The target is a DUF1330 domain-containing protein from Pseudomonadota, and the binder is a nanobody.

Target sequence: MTAFYIGQHEIDDEAAFADYLKQTRPFIEKHGGRYLTKAGTHEMLEGPRPSRVVVVEFPSKRAIKDWYNDPGYRPLIAKRHAAARSVMIAVEGQ

Starting nanobody: EVQLVESGGGLVQAGGSLRLFCAASGFISSDSIGAWLRQAPGKRREWVALIFPDGDAYYADSVKDRFTISRDNAKNTVSLQMNSLKPEDTAIYFCARRSFGRPTLWGQGTQVTVSS

This is the structural model for those sequences.
């Protein structure tokens, strides 16, 4: 069952967050993630605007969990926390 | 409903030490990640330390080598040892616990005040 990771980030340190994204991409791809959206193109229909929105398709919710729990990703979690305040969501597809 | 309760905050002079504790009122998965954050007056809440289920820990640069996060899985607690405290460490300290598939649990916070 296909699933989607949605990340909404309030960026405090732009350079550090850009580096986080660059280093995170191979881990997302390792777990079967495929980026669906072009960075910086979100427009608000309602509500406060996050600095960055990321949408990634994964083969399952399990794959998202496996990415998030990958020991190699741990230092990047810490880097993200230092650079941004994030809401990270996993949702099943049809 | 599981609640997190922080304790150990208070007033301390610069150079002193405090130990914060975070206890859970109920079950928290053994795979949970523990964290401490802090919020100084007029500032955004900032991350302080993170601890993984196996004890692997990470720190913000501003507290590295002065603070130590630890966990006791049998007692279901996370703690923060704060040494060499500075006035800029003055803040409300919040603990958090999170696991995949569950909302992040937050404590209500404990005040730490470091006088010069």
């Amino acid at each position: 069952m296909t699933a989607f990771y949605i990340g909404q980030h309030e960026i405090d340190d732009e350079a550090a967050f850009a580096d986080y994204l660059k280093q995170t991409r191979p881990f997302i791809e390792k777990h079967g993630g495929r980026y669906l959206t072009k960075a910086g193109t979100h427009e608000m229909l309602e509500g406060p605007r996050p600095s960055r929105v990321v949408v990634v398709e994964f083969p399952s919710k399990r794959a998202i969990k496996d990415w998030y729990n990958d020991p190699g990703y741990r230092p990047l979690i810490a880097k993200r926390h230092a650079a941004a305040r994030s809401v990270m969501i996993a949702v099943e597809g049809q | 409903e599981v609640q997190l309760v922080e304790s150990g905050g208070g007033l301390v002079q610069a150079g002193g030490s405090l130990r914060l504790f975070c206890a859970a009122s109920g079950f928290i998965s053994s795979d949970s990640i523990g964290a401490w954050l802090r919020q100084a007056p007029g500032k955004r809440r900032e991350w302080v330390a993170l601890i993984f289920p196996d004890g692997d820990a990470y720190y913000a640069d501003s507290v590295k080598d002065r603070f130590t996060i630890s966990r006791d899985n049998a007692k279901n607690t996370v703690s923060l040892q704060m040494n060499s405290l500075k006035p800029e460490d003055t803040a409300i300290y919040f603990c958090a616990r999170r696991s995949f598939g569950r909302p992040t649990l937050w404590g209500q916070g404990t005040q730490v005040t470091v006088s010069s």

Every structure and every change in binding described here is a computed prediction; none has been measured.

The D54N variant shows much poorer predicted binding than the incumbent, meaning the best design so far, which here is the starting nanobody. Residues are counted straight along each chain as shown. D54 sits in CDR2, the nanobody's second binding loop, and its negative charge forms a salt bridge with the target's R74. Asparagine is close in size but neutral, so the likely reason is the lost charge pairing. The model finds no reliable placement for N54, and the incumbent keeps D54.

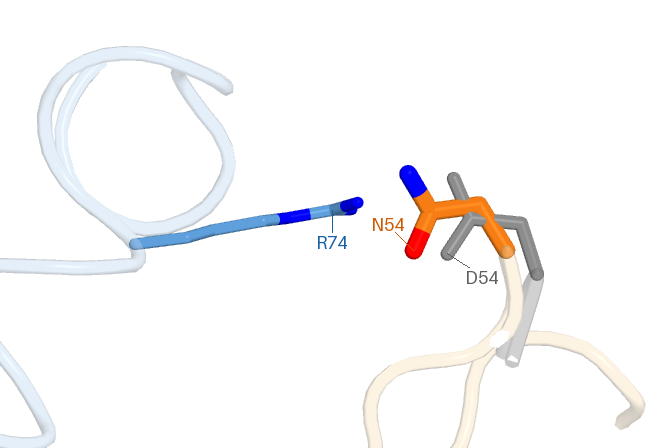
Close-up of D54N with the target's R74, showing the old side chain in gray, the new one in orange and the target in blue. Only one of the repeated predictions is pictured each time, with dashes for its possible hydrogen bonds; the text follows the consensus of the predictions, so the two can differ.

F52G is predicted to render the binder far less potent at binding the target. In the incumbent, F52 of CDR2 lies against the target's R74 and I77. Glycine has no side chain to cover them, which probably accounts for much of the loss, though the variant's own contacts can't be read with confidence. F52 stays.

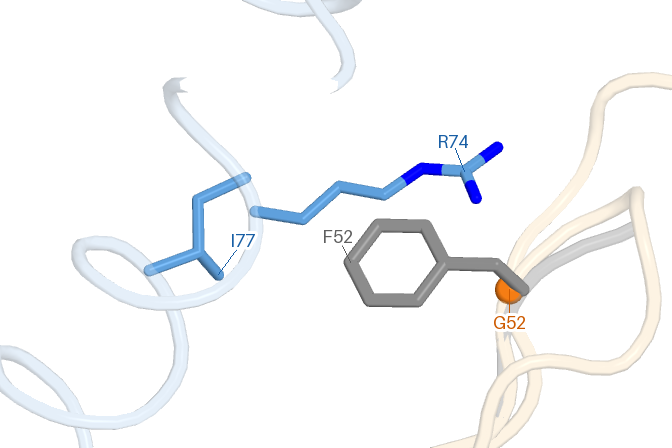
Close-up of F52G, laid onto the earlier design's pose, with the target's R74 and I77.

Adding L50A + F52L + D54V to the binder should make binding much weaker, by prediction. All three substitutions fall in CDR2. In the incumbent, L50 rests on the target's H81, F52 covers R74 and I77, and D54 pairs with R74. The changes shorten one greasy side chain, replace an aromatic ring with a smaller aliphatic group and remove a negative charge. Any of these could hurt, and the combination can't say which matters most. None is carried forward.

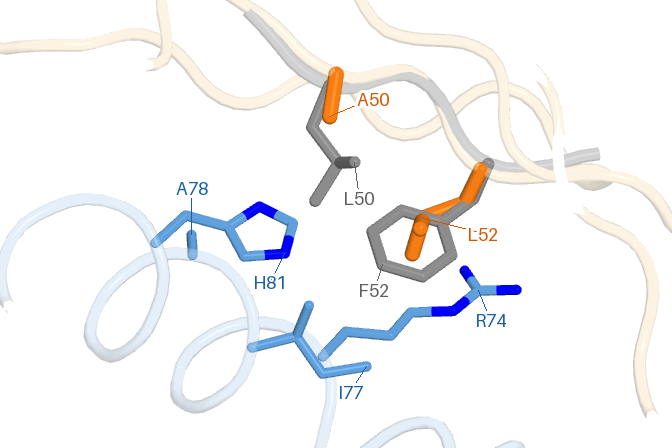
Close-up of F52L and L50A, laid onto the earlier design's pose, with the target's R74, I77, A78 and H81.

The L50H + Y58N + F100Y variant shows poorer predicted binding. L50 and Y58 are in CDR2, where Y58 packs against the target's R74, P75 and A78; F100 is in CDR3, the third binding loop, and packs against I64, K65 and A90. All three substitutions bring in more polar side chains at positions that make packing contacts, a plausible reason for the loss. The new contacts are not modelled reliably, and the blame can't be divided. The incumbent is unchanged.

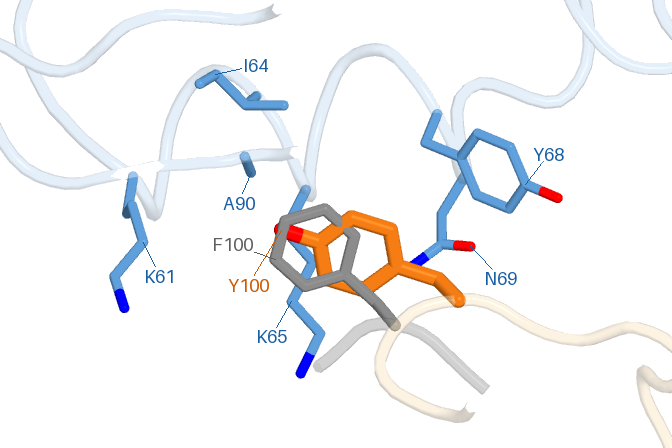
Close-up of F100Y with the target's K61, I64, K65, Y68, N69 and A90.

F52T is predicted to render the binder far less potent at binding the target. This step returns to the spot where the phenylalanine covers the target's R74 and I77. Threonine is smaller, partly polar and has no ring, so it probably can't replace that surface. The model gives no dependable position for T52, and F52 remains.

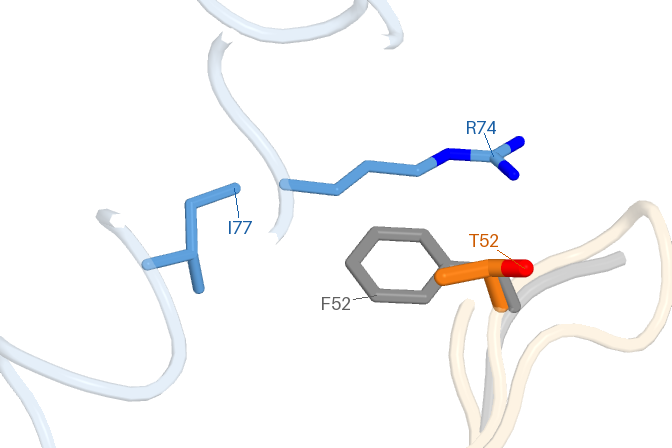
Close-up of F52T, laid onto the earlier design's pose, with the target's R74 and I77.

Adding D54S to the binder should make binding much weaker, by prediction. The aspartate's salt bridge with the target's R74 is again what is at stake. Serine is polar but uncharged, and also shorter, so it can't form that ionic pair. Its actual placement is uncertain. D54 stays in the incumbent.

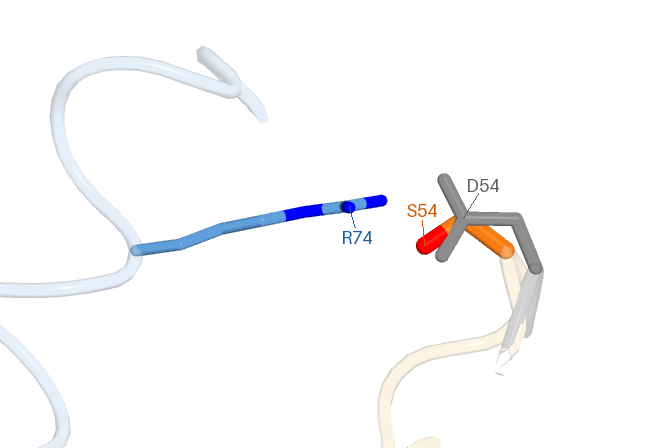
Close-up of D54S, laid onto the earlier design's pose, with the target's R74.

The L50S variant shows poorer predicted binding. L50 packs against the target's H81, whereas S50 makes only slight contact with it. Elsewhere, the binder's R98 now packs on H81 but gives up its hydrogen bond to the target's Y68, while F100 gains packing on Y68. The likely reason for the net loss is that a small polar side chain buries less surface than leucine. L50 is kept.

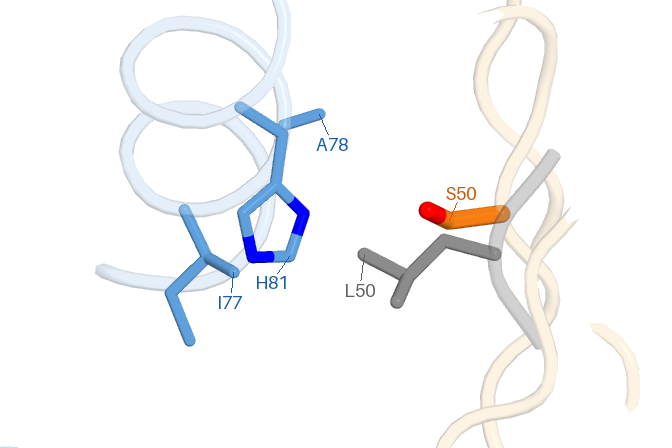
Close-up of L50S with the target's I77, A78 and H81.

D56G is predicted to render the binder far less potent at binding the target. D56, also in CDR2, makes a second salt bridge with the target's R74, alongside the one from D54. Glycine removes both the side chain and its charge, which probably explains the drop, even though the variant's local structure is unclear. The incumbent retains D56.

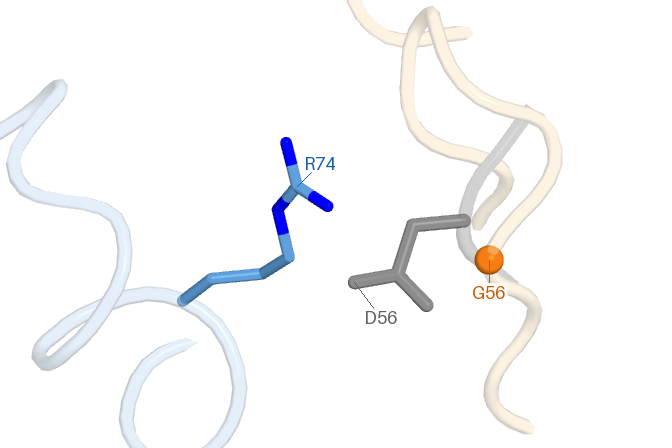
Close-up of D56G with the target's R74.

Adding I33V to the binder should make binding tighter, by prediction. I33 is in CDR1, the first binding loop, and only grazes the target's Y68. V33, one carbon smaller, has no steady contact with the target at all. The contacts therefore don't explain the gain. V33 is carried forward, and this variant becomes the incumbent.

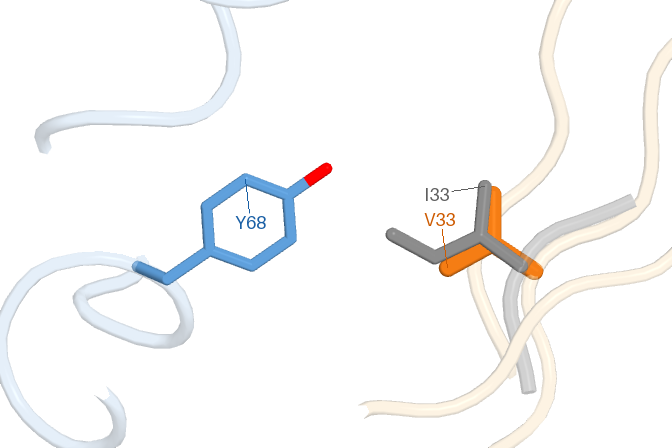
Close-up of I33V with the target's Y68.

The Y58F variant shows about the same predicted binding as the new incumbent. Y58 packs on the target's R74, P75 and A78, and F58 packs on the same three residues. The two side chains differ only by a hydroxyl group, so the inference is that the ring does the work here and the hydroxyl adds little. With no clear advantage, F58 is not adopted.

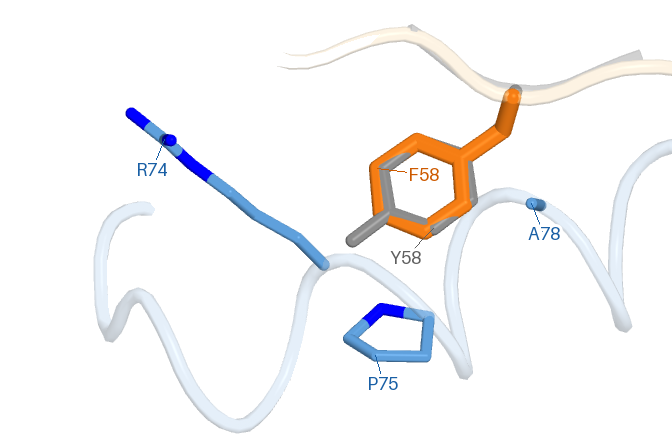
Close-up of Y58F with the target's R74, P75 and A78.

D54Q is predicted to render the binder far less potent at binding the target. Glutamine is longer than aspartate and can still form hydrogen bonds, but it carries no charge to pair with the target's R74. That missing charge is the probable cause, as it could be for the asparagine and serine variants. Q54 has no trustworthy modelled position, and D54 stays.

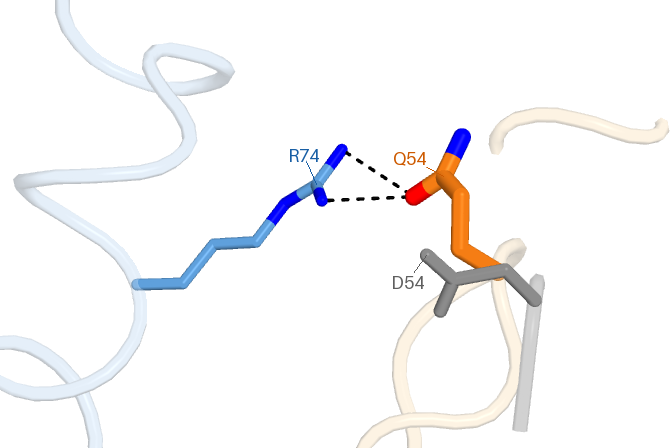
Close-up of D54Q with the target's R74.

Adding F52W to the binder should make binding weaker, by prediction. Unlike the smaller replacements tried alone here, tryptophan keeps an aromatic surface, and W52 still packs on the target's R74 and I77, just as F52 does. The listed contacts don't account for the loss; the larger side chain may simply fit less well. F52 remains in the incumbent.

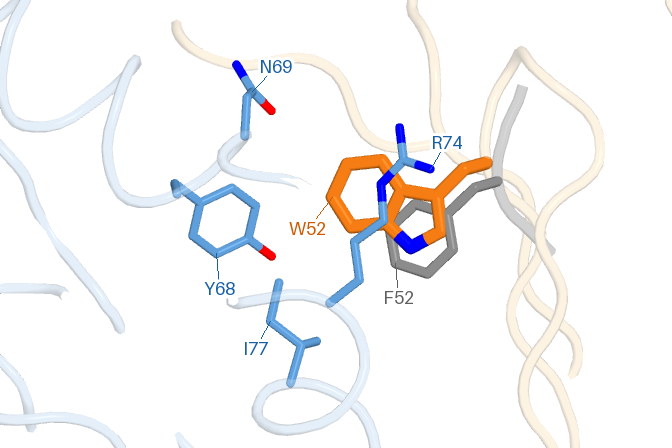
Close-up of F52W with the target's Y68, N69, R74 and I77.

The F52Q + Y58I + F100Y variant shows much poorer predicted binding. In the incumbent, F52 covers the target's R74 and I77, Y58 covers R74, P75 and A78, and F100 packs on I64, K65 and Y68. Two of the substitutions remove aromatic rings, and the third adds a hydroxyl to one. Loss of aromatic packing is a reasonable suspect, but the three effects can't be separated, and the new contacts are uncertain. None of the changes is kept.

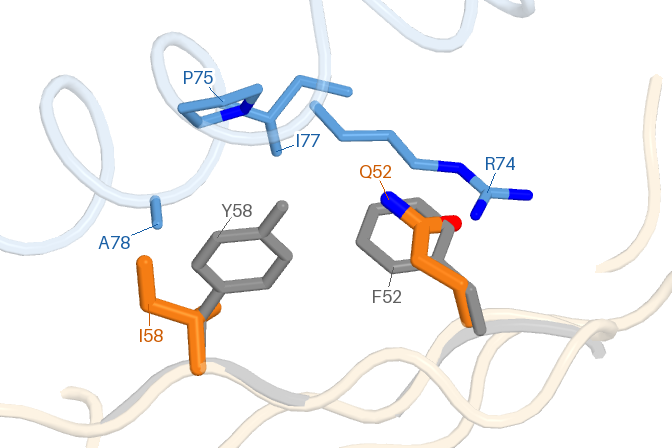
Close-up of Y58I and F52Q, laid onto the earlier design's pose, with the target's R74, P75, I77 and A78.

P53V is predicted to render the binder far less potent at binding the target. P53 lies in CDR2 between F52 and D54 and makes only slight contact with the target's R74, so lost contact at this position is a poor explanation for so large a drop. Proline is more rigid than valine, and the swap may disturb the loop that holds its neighbors, but the model doesn't establish this. P53 stays.

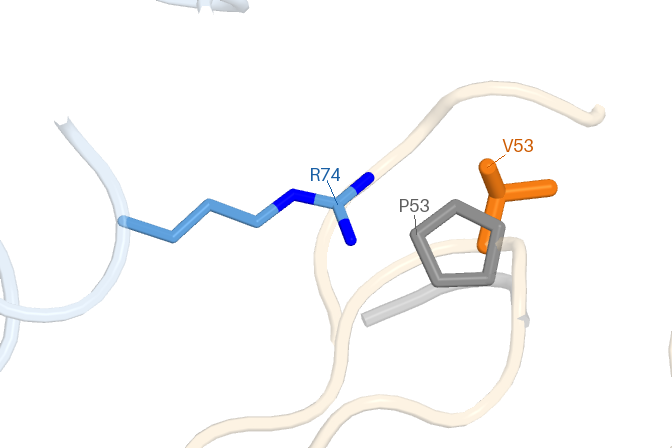
Close-up of P53V with the target's R74.

Adding L50T to the binder should make binding much weaker, by prediction. Leucine at this position packs on the target's H81. Threonine is smaller and more polar, so it probably provides less greasy surface, the same weakness suggested for serine. No reliable contacts are modelled for T50. The incumbent keeps L50.

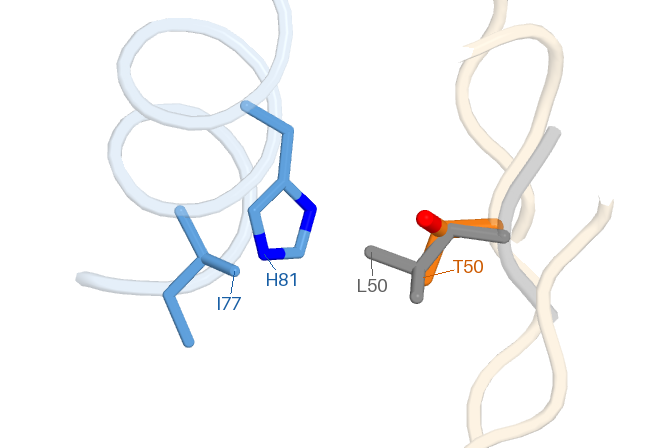
Close-up of L50T with the target's I77 and H81.

The Y58V variant shows much poorer predicted binding. Y58 lies over the target's R74, P75 and A78. Phenylalanine keeps that packing, but valine has no ring and is much smaller, so the likely loss is aromatic surface. The position of V58 itself is not confidently predicted. Y58 is retained.

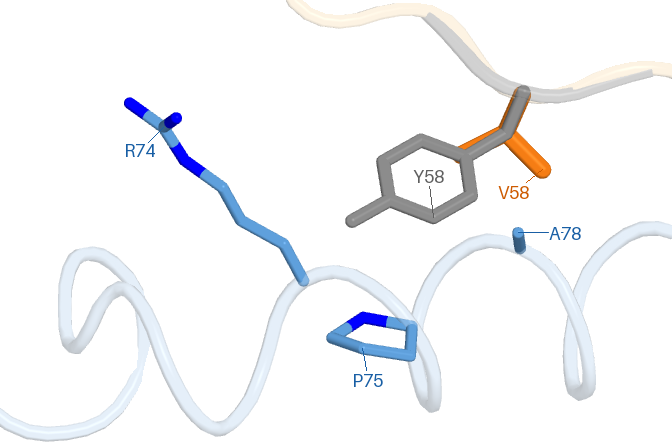
Close-up of Y58V, laid onto the earlier design's pose, with the target's R74, P75 and A78.

D56K is predicted to render the binder far less potent at binding the target. This substitution reverses the charge: an aspartate that pairs with the target's positive R74 becomes a positive lysine. Losing the attraction and probably adding repulsion would both count against it, although the variant's contacts are not resolved. D56 remains.

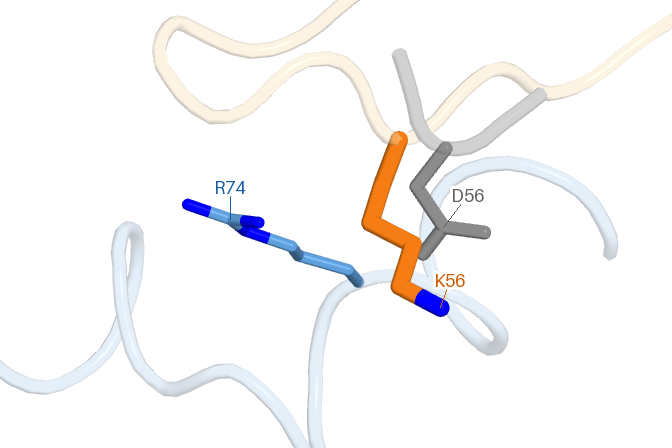
Close-up of D56K with the target's R74.

Adding R98Y to the binder should make binding tighter, by prediction. R98, in CDR3, hydrogen-bonds to the target's Y68 and H81 in the incumbent. Y98 gives up those bonds and packs on H81 instead, while the binder's L50 gains packing on I77. An aromatic side chain plausibly suits H81, and the change also removes a positive charge that sat near the target's R80 in the starting design. Y98 joins V33 in the new incumbent.

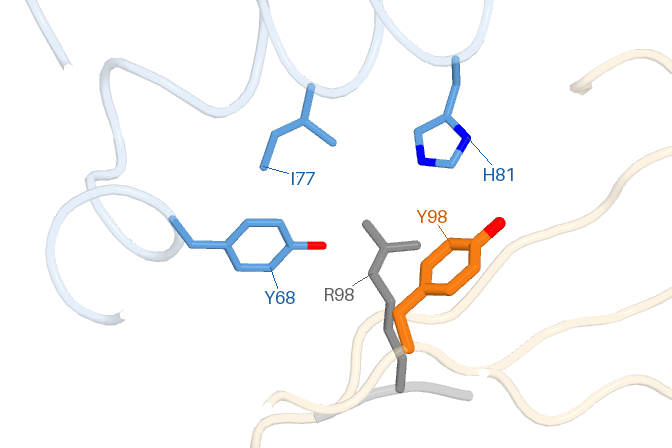
Close-up of R98Y with the target's Y68, I77 and H81.

The V33R + S99G + R102I variant shows better predicted binding. V33, S99 and R102 all lack steady target contacts in the incumbent. Afterward, R33 in CDR1 hydrogen-bonds to the backbone of the target's Y68 and to the side chains of Y68 and N69, and also packs on Y68. In CDR3, G99 lightly touches Y68, while I102 still makes no steady contact. Y98 gains a hydrogen bond to H81, and F100 now reaches K61 and Y68. Against this, L50 loses its packing on I77, A78 and H81. The new polar contacts from R33 are a likely contributor, but the three substitutions were not tested apart. All three are carried forward.

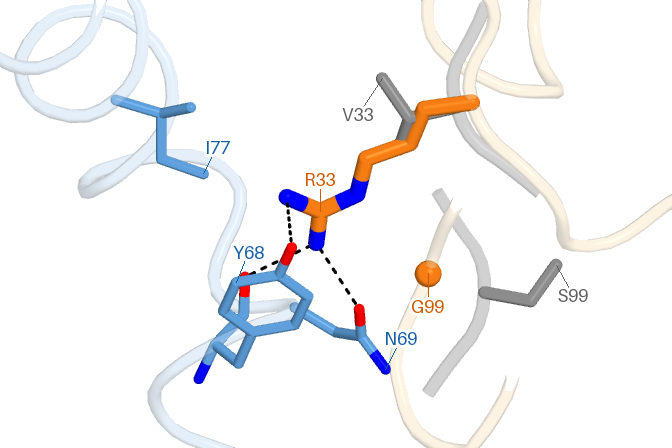
Close-up of V33R and S99G with the target's Y68, N69 and I77.

This last variant is the best design overall, with predicted binding far better than that of the starting nanobody. It differs from the start by I33R, R98Y, S99G and R102I.

Final nanobody: EVQLVESGGGLVQAGGSLRLFCAASGFISSDSRGAWLRQAPGKRREWVALIFPDGDAYYADSVKDRFTISRDNAKNTVSLQMNSLKPEDTAIYFCARYGFGIPTLWGQGTQVTVSS

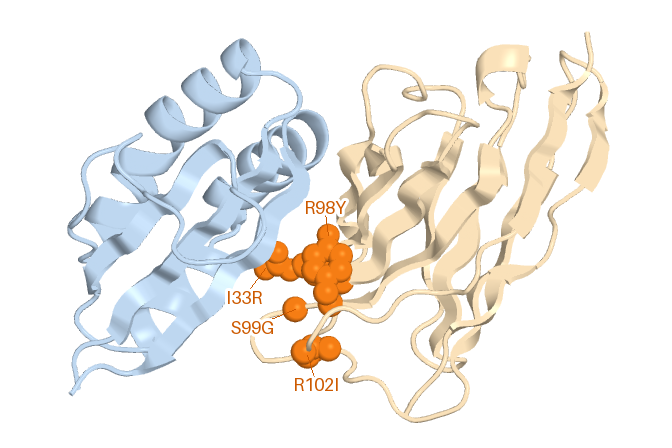
The whole final complex, with the target in pale blue, the binder in pale orange and the side chains that differ from the start as orange spheres.

What the predictions favor most consistently is negative charge facing the target's R74. D54 and D56 both pair with it, and every replacement tried at either position is predicted to be much worse. Neutral polar side chains do not substitute for D54, and a positive one at position 56 should be avoided.

Around that charged pair, the target favors aromatic surface. Position 52 wants phenylalanine against R74 and I77: smaller side chains fare much worse alone, and tryptophan is also worse despite keeping the contacts. Position 58 needs a ring over R74, P75 and A78, with or without the hydroxyl. P53 is best left alone, though the reason is unclear.

At position 98, tyrosine is favored over arginine, packing on and hydrogen-bonding to H81 in the final model. Position 33 can accept arginine, which reaches Y68 and N69, but its share of the final gain is unproven, as are those of G99 and I102. F100 provides broad packing on K61, I64, K65, Y68 and A90; tyrosine there appeared only in losing combinations, so its own effect is unknown.

L50 calls for more caution. Serine and threonine were predicted to be worse while leucine still packed on H81, but that packing is absent from the final model, so the position may be worth retesting. Two framework residues also contribute, and neither was varied: W47 packs on A78, H81 and A82, and R44 pairs with the target's D12 despite lying near the like-charged R85. The predictions therefore support keeping the two aspartates and the aromatic cluster, and avoiding small or polar replacements for the rings at positions 52 and 58.